# Nanobody variants against a DUF2383 domain-containing protein

Target, a DUF2383 domain-containing protein from Clostridia: MDKLSQEYMLNIMFNESIDREQLLLKKYDDIFDKIKDKEIKNMLKEFSKNSREHIDILKDKMIALNIKKT

Starting nanobody (numbered sequentially, not by an antibody scheme): QVQLVESGGGLVQTGGSLRLSCAASGRTLSNYGVGWFRQAPGKEREFVSSILWKFDNTFYANSVKGRFTISRDNAKNTVYLQMNSLKAEDTAVYYCAATNDITGRYSDPSSYDYWGQGTQVTVSS

Predicted starting complex, target first:
């Protein structure tokens, strides 16, 4: 895969991945206080932590690669 | 509008401990991300630790992992930073910051909209 094609595919991957992680985090945030099941709340805590870390890493890499969020 | 006031700074010997407090007023922090940043003279402000309040998710800079602990107290609307095993390089002004946009970079000062005035921590040998 040449460098130009790889840059195009990485641009799509980063933007779509960030959008998905941000959407998931918003969904976890919207429902968390409505859930009483302790196991589900613990699951959401873990999922929200993972999504937060992924967003940070993805944005760091986008900056390093000079990729703009669309 | 959120107002943040840090306290608990001071002078401590290496190996010692301090607990910083960040009391919030104006709004509860329940929908906020809260971070601690520090700035030594002549250096840029750097990330120390953060908490995503609702979930009690905590994050740390590599330089403080295992020594510092961030926590929250819902009743007091306050975030704490427990600093143990302090080193000379921990000397800085420590700032508390908050944002209600939890989707930004938690380690980037530009992600935070509200800032406290800072509290001085000095670690002497």
């Amino acid at each position: 895969m040449d460098k130009l094609s790889q840059e195009y595919m990485l641009n799509i991957m980063f933007n779509e991945s960030i959008d998905r992680e941000q959407l998931l985090l918003k969904k976890y945030d919207d429902i968390f206080d409505k859930i009483k099941d302790k196991e589900i709340k613990n699951m959401l805590k873990e999922f929200s932590k993972n999504s937060r870390e992924h967003i940070d890493i993805l944005k760091d890499k986008m900056i390093a690669l000079n990729i703009k969020k669309t | 509008q959120v107002q943040l006031v840090e306290s608990g700074g001071g002078l401590v010997q290496t190996g010692g401990s301090l607990r910083l407090s960040c009391a919030a007023s104006g709004r509860t922090l329940s929908n906020y991300g809260v971070g601690w940043f520090r700035q030594a003279p002549g250096k840029e402000r750097e990330f120390v630790s953060s908490i995503l309040w609702k979930f009690d998710n905590t994050f740390y800079a590599n330089s403080v992992k295992g020594r510092f602990t961030i926590s929250r107290d819902n009743a007091k609307n306050t975030v704490y930073l427990q600093m143990n095993s302090l080193k000379a390089e921990d000397t800085a002004v420590y700032y508390c910051a908050a944002t209600n946009d939890i989707t930004g970079r938690y380690s980037d000062p530009s992600s935070y909209d509200y800032w406290g005035q800072g509290t001085q921590v000095t670690v002497s040998s």

All structures and binding effects reported here were computed, and none was measured.

1. The first design changed the binder's G to E at position 33 (CDR1) and S to P at position 107 (CDR3). G33 had no steady target contact, and S107 hydrogen-bonded to target D56. Together, the changes shifted predicted binding favorably, and this design became the reference for comparison. E33 formed a salt bridge with target R52, P107 rested against D56, and binder R105 gained packing with target D60. The new charge pair may have helped, but neither change was tested alone.

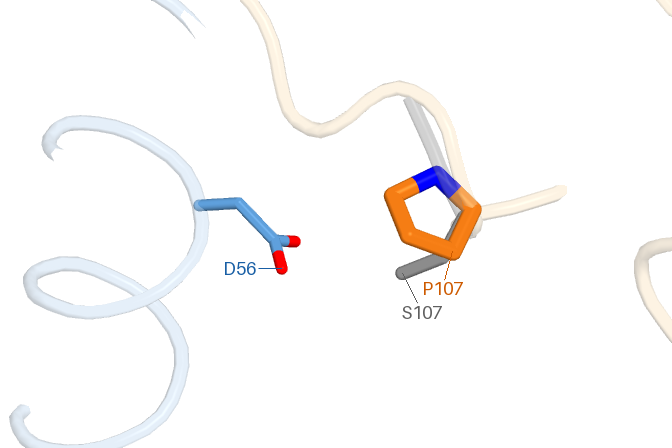
S to P at position 107 beside target D56, with the old side chain gray, the new one orange and target residues blue. These views use one predicted model apiece and draw its polar contacts as dashes; the description keeps to bonds found in a majority of the models.

2. F was changed to L at position 59 (CDR2), where the ring lay against target K49, R52 and E53. Predicted affinity fell sharply as a result, and F59 was kept. The complex could not be modelled reliably. Leucine may offer too little flat surface for these long side chains.

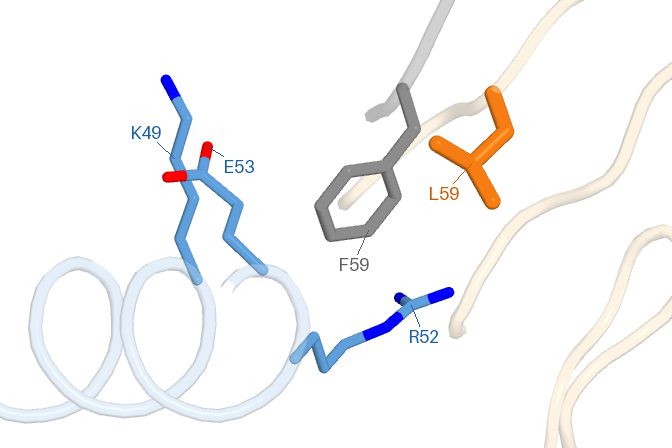
F to L at position 59, with target K49, R52 and E53.

3. This design combined K to G at position 54 (CDR2) with F to Y at position 59. K54 touched target D29, F32 and D33, with a salt bridge and a backbone hydrogen bond to D29, while F59 covered K49, R52 and E53. Against the reference, the variant ranked far lower for predicted binding and was dropped. Its placement was uncertain. Losing the lysine beside two acidic residues was a plausible cause, although the tyrosine may have contributed.

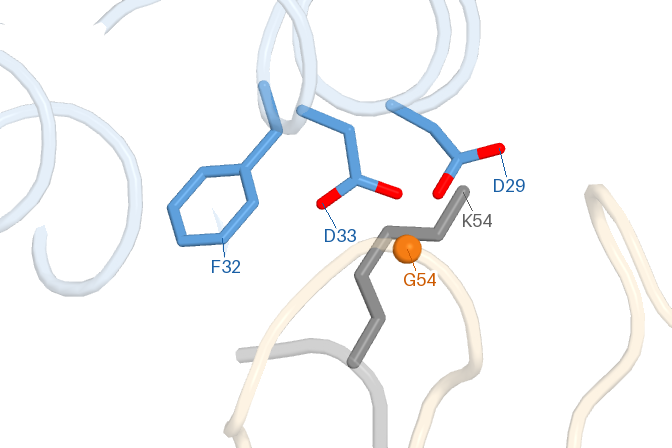
K to G at position 54, with target D29, F32 and D33.

4. Y was changed to R at position 106 (CDR3). The tyrosine contacted target R52, E53 and D56 and hydrogen-bonded to E53. The change was a predicted gain for binding and entered the reference. R106 lay against R52 and D56, forming a salt bridge and a backbone hydrogen bond with D56. These bonds apparently outweighed the like charge of R52 and the loss of binder R105's bridge to D56, its packing with D60, and binder P107's contact with D56.

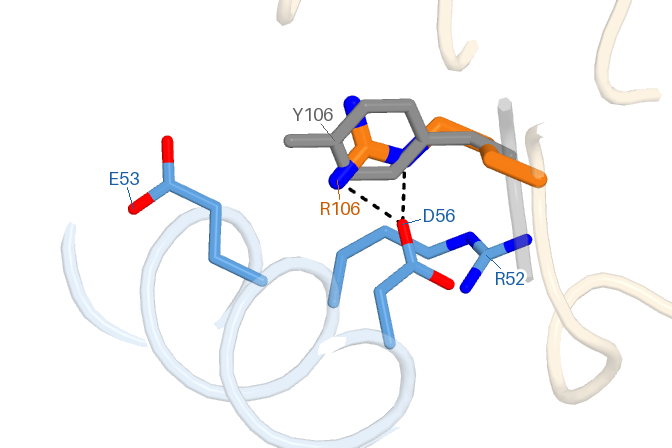
Y to R at position 106, with target R52, E53 and D56.

5. R was changed to I at position 105 (CDR3), where arginine touched target K59 and formed a salt bridge with D60. The modelled complex was likely much looser than the reference, so R105 stayed. I105 only grazed target R52 and K59, and binder F59, T103 and R106 each lost a contact. A short, branched, nonpolar side chain probably could neither span this patch nor bond with D60.

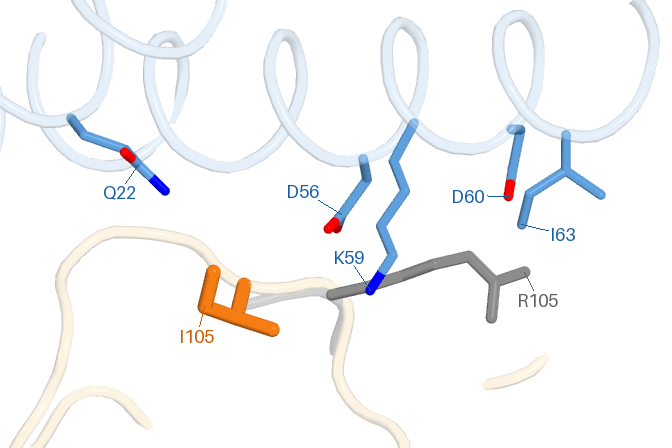
R to I at position 105, with target Q22, D56, K59, D60 and I63.

6. N was changed to T at position 57 (CDR2). The asparagine hydrogen-bonded to target S48 and the K45 backbone, and touched K49. The variant was predicted to be a weaker binder than the reference and was set aside. T57 kept only the K49 contact, though binder L52 gained one with target R52. Threonine's shorter reach probably cost both hydrogen bonds.

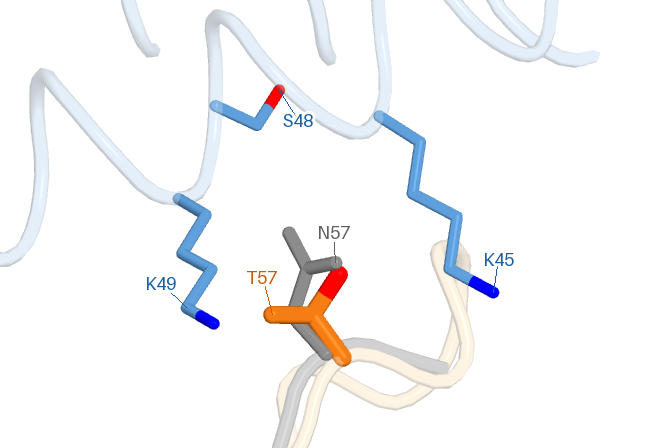
N to T at position 57, with target K45, S48 and K49.

7. K to Y at position 54 was paired with I to V at position 102 (CDR3). K54 touched target F32 and formed salt bridges with D29 and D33. I102 contacted target L25 and D29, and its backbone hydrogen-bonded to R52. The pair shifted predicted binding very unfavorably and was not retained. No dependable arrangement emerged, and the lost charge could not be separated from the smaller hydrophobic side chain as a cause.

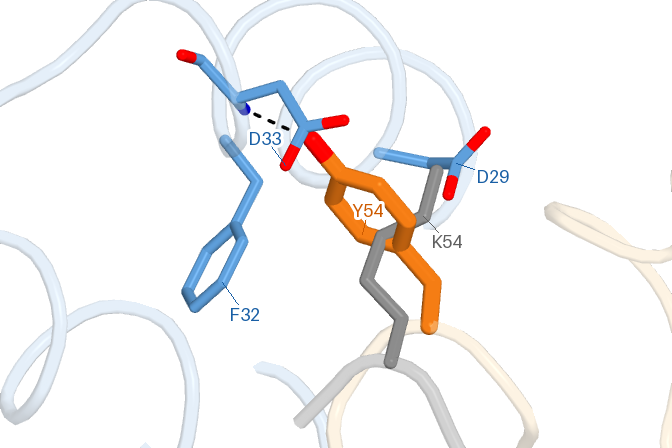
K to Y at position 54, with target D29, F32 and D33.

8. N was changed to L at position 57, the residue hydrogen-bonded to target K45 and S48. Computed affinity decreased, and N57 remained. Leucine touched K45, S48 and K49 without hydrogen bonding. Binder F55 gained a backbone bond to K45, but binder F59 lost contact with K49 and E53. Similar size evidently did not substitute for the polar amide.

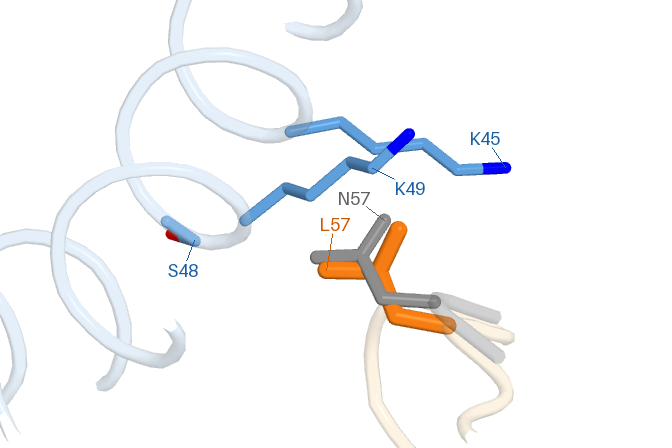
N to L at position 57, with target K45, S48 and K49.

9. F was changed to Y at position 55 (CDR2), whose ring sat among target Y28, D29, F32, K45 and S48. The variant ranked below the reference for predicted binding and was discarded. Y55 kept most of that packing and hydrogen-bonded to the side chain and backbone of D29. However, binder K54 lost packing with target D33, I102 lost it with D29, and T103 lost its bond to Q22. Accommodating the hydroxyl may have displaced these other contacts.

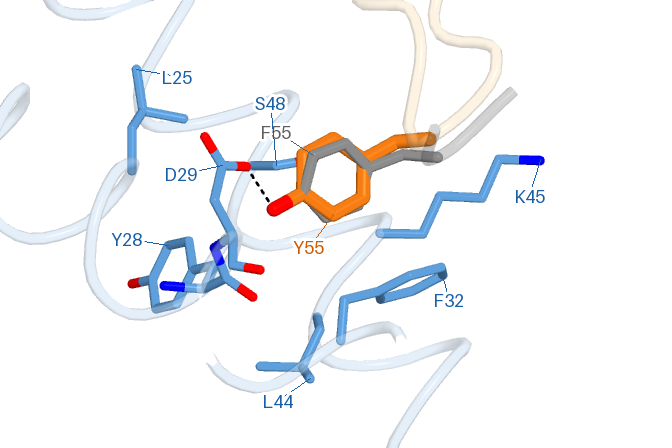
F to Y at position 55, with target L25, Y28, D29, F32, L44, K45 and S48.

10. G was changed to P at position 104 (CDR3), where the backbone hydrogen-bonded to target R52. This was a large predicted loss for binding, and glycine was kept. The model gave no trustworthy placement. Proline adds bulk and restricts the backbone, which may have prevented the loop shape needed to meet R52.

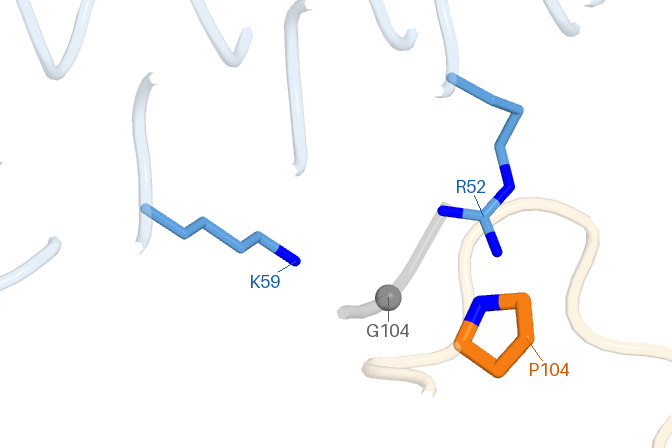
G to P at position 104, with target R52 and K59.

11. This design changed E to Y at position 33 and I to F at position 102. Both original residues engaged target R52, E33 by a salt bridge and I102 through its backbone, and I102 also touched L25 and D29. The predicted complex was likely far looser than the reference, and both changes were dropped. Its geometry was unresolved. Loss of the charge pair, crowding near L25, or both could have been responsible.

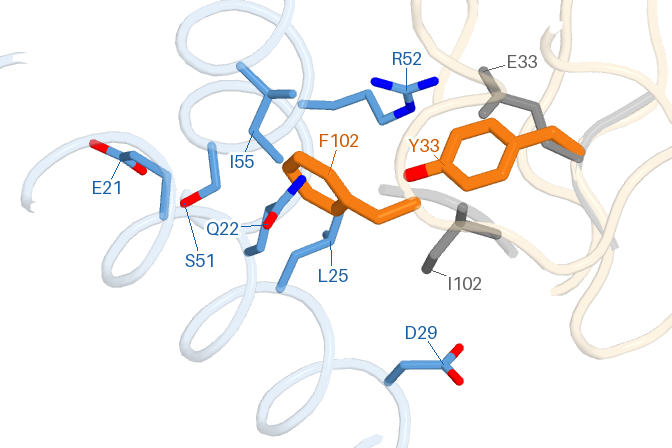
I to F at position 102 and E to Y at position 33, laid onto the earlier design's pose, with target E21, Q22, L25, D29, S51, R52 and I55.

12. R was changed to Y at position 105, replacing the residue that touched target K59 and paired with D60. In the predictions, this variant was probably the stronger binder, and it became the reference. Y105 lay across target D56, K59, D60 and I63 and hydrogen-bonded to D60, while binder T103 gained contact with target L25. Broader packing with a polar tip appeared to be worth more than the salt bridge.

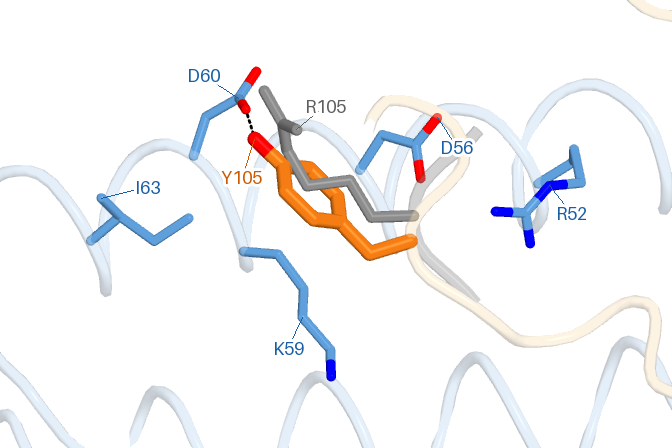
R to Y at position 105, with target R52, D56, K59, D60 and I63.

13. T to E at position 103 (CDR3) was combined with Y to D at position 105. T103 touched target Q22, L25 and K26, with a backbone hydrogen bond to Q22, and Y105 covered D56, K59, D60 and I63. The changes moved predicted binding steeply downward and were not adopted. No reliable complex was obtained. D105 removed the ring and may have been repelled by target D56 and D60, but the effect of E103 was not isolated.

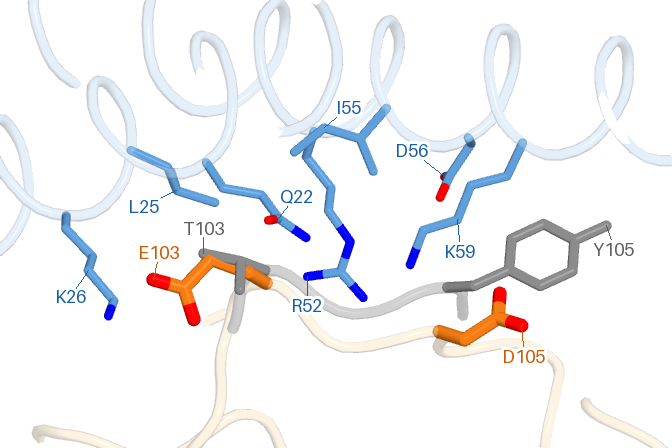
T to E at position 103 and Y to D at position 105, with target Q22, L25, K26, R52, I55, D56 and K59.

14. T was changed to Y at position 58 (CDR2), which only brushed target K49. Predicted affinity roughly held, and the reference was unchanged. Y58 was equally peripheral, although binder F55 lost contact with target K45. The larger side chain probably had little target surface within reach.

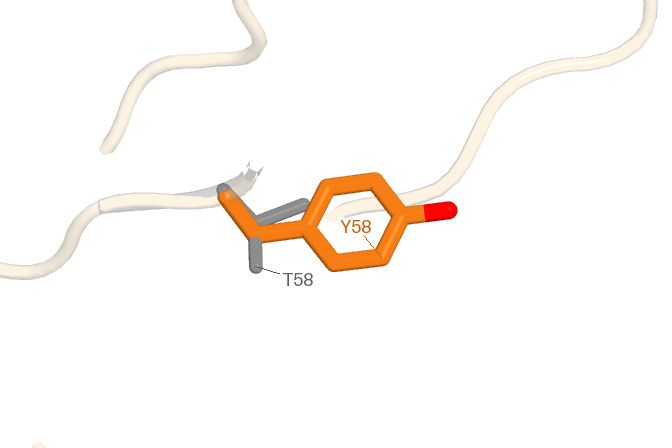
T to Y at position 58, with no target residue close enough to be drawn.

15. N was changed to Y at position 57, where the amide bonded to target S48 and the K45 backbone. The variant ranked lower than the reference for computed binding, so N57 stayed. Y57 contacted target K49 and R52, and binder L52 also met R52, but binder K54, F55 and F59 each lost packing. As with threonine and leucine, both hydrogen bonds disappeared, suggesting a common cause.

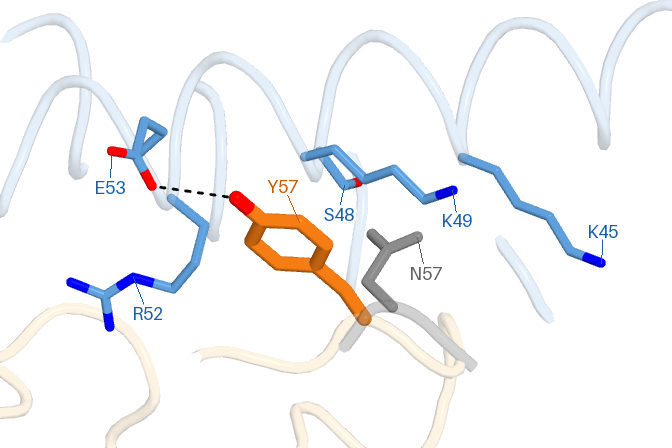
N to Y at position 57, with target K45, S48, K49, R52 and E53.

16. D was changed to N at binder position 56 (CDR2), which made only marginal contact with target K45. The change was about neutral for predicted binding and was not carried forward. N56 remained just as marginal, suggesting that the charge here contributed little.

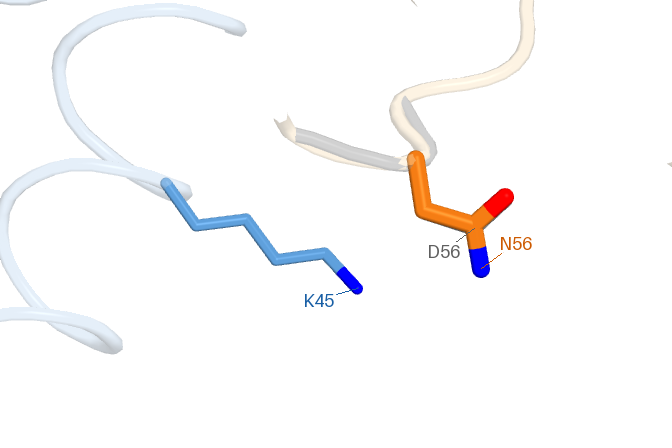
D to N at binder position 56, with target K45.

17. Y was changed to K at position 105, where the ring spanned target D56, K59, D60 and I63. The modelled complex was likely much looser than the reference, and Y105 was retained. K105 touched K59 and formed a salt bridge with D60 but missed D56 and I63. Charge pairing apparently could not replace the ring's coverage. The contacts did not explain why lysine fared so poorly where arginine had been tolerated.

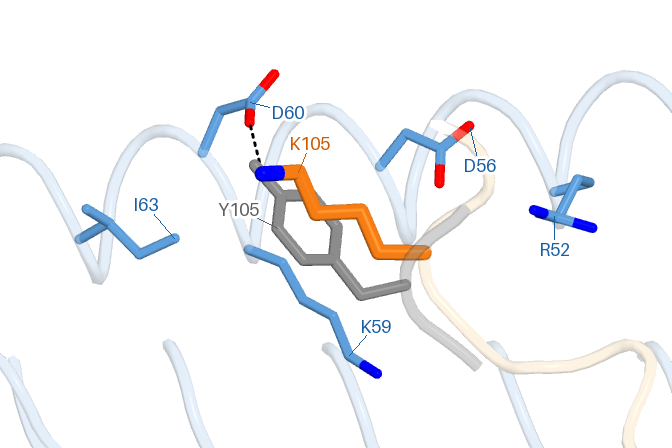
Y to K at position 105, with target R52, D56, K59, D60 and I63.

18. F to Y at position 55 was paired with F to W at position 59. F55 contacted target Y28, D29, F32, K45 and S48, and F59 contacted K49, R52 and E53. The variant was predicted to bind more weakly than the reference and was dropped. Y55 hydrogen-bonded to D29 and K45 but lost Y28. W59 kept its position's contacts and added a hydrogen bond to E53, while binder N57 gained packing with K45. Because Y55 had been unfavorable alone, the decline could not be assigned to tryptophan.

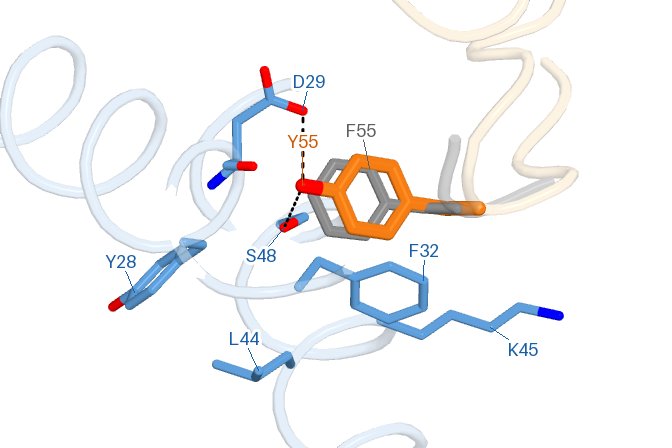
F to Y at position 55, with target Y28, D29, F32, L44, K45 and S48.

Design 12 was the best overall, carrying G to E at position 33, R to Y at position 105, Y to R at position 106 and S to P at position 107. Its predicted binding was far better than the starting nanobody's, and its interface was modelled with moderate confidence.

Final sequence: QVQLVESGGGLVQTGGSLRLSCAASGRTLSNYEVGWFRQAPGKEREFVSSILWKFDNTFYANSVKGRFTISRDNAKNTVYLQMNSLKAEDTAVYYCAATNDITGYRPDPSSYDYWGQGTQVTVSS

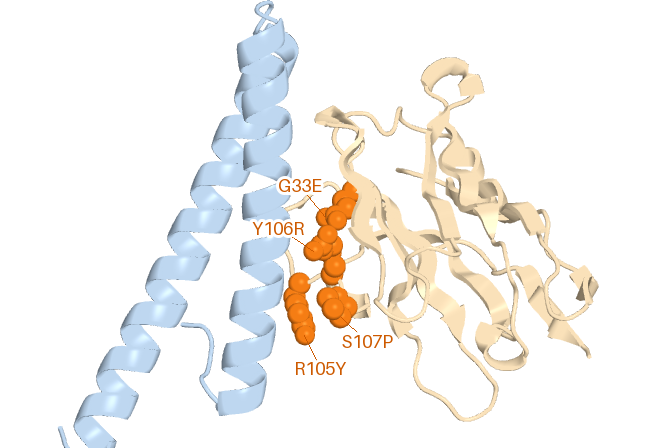
The whole final complex, with the target pale blue, the binder pale orange and side chains that differ from the start as orange spheres.

The predictions favored a binder that gripped the target's helical surface mainly through CDR2 and CDR3. In CDR2, they favored phenylalanine at 55 beside target Y28 and F32, asparagine's amide at 57 for bonds to K45 and S48, and an aromatic ring at 59 over K49, R52 and E53. In CDR3, they favored a flexible glycine at 104 beside target R52, a broad ring with a polar tip at 105 reaching D60 and I63, and arginine at 106 paired with D56.

Other preferences rested only on combined changes: glutamate at 33 facing target R52, lysine at 54 facing D29 and D33, isoleucine at 102 and threonine at 103 near L25, and proline at 107. Binder positions 56 and 58 were indifferent to the changes tried. The predictions argued against adding a hydroxyl at 55, losing the hydrogen bonds at 57, and placing leucine at 59, proline at 104, or isoleucine or lysine at 105.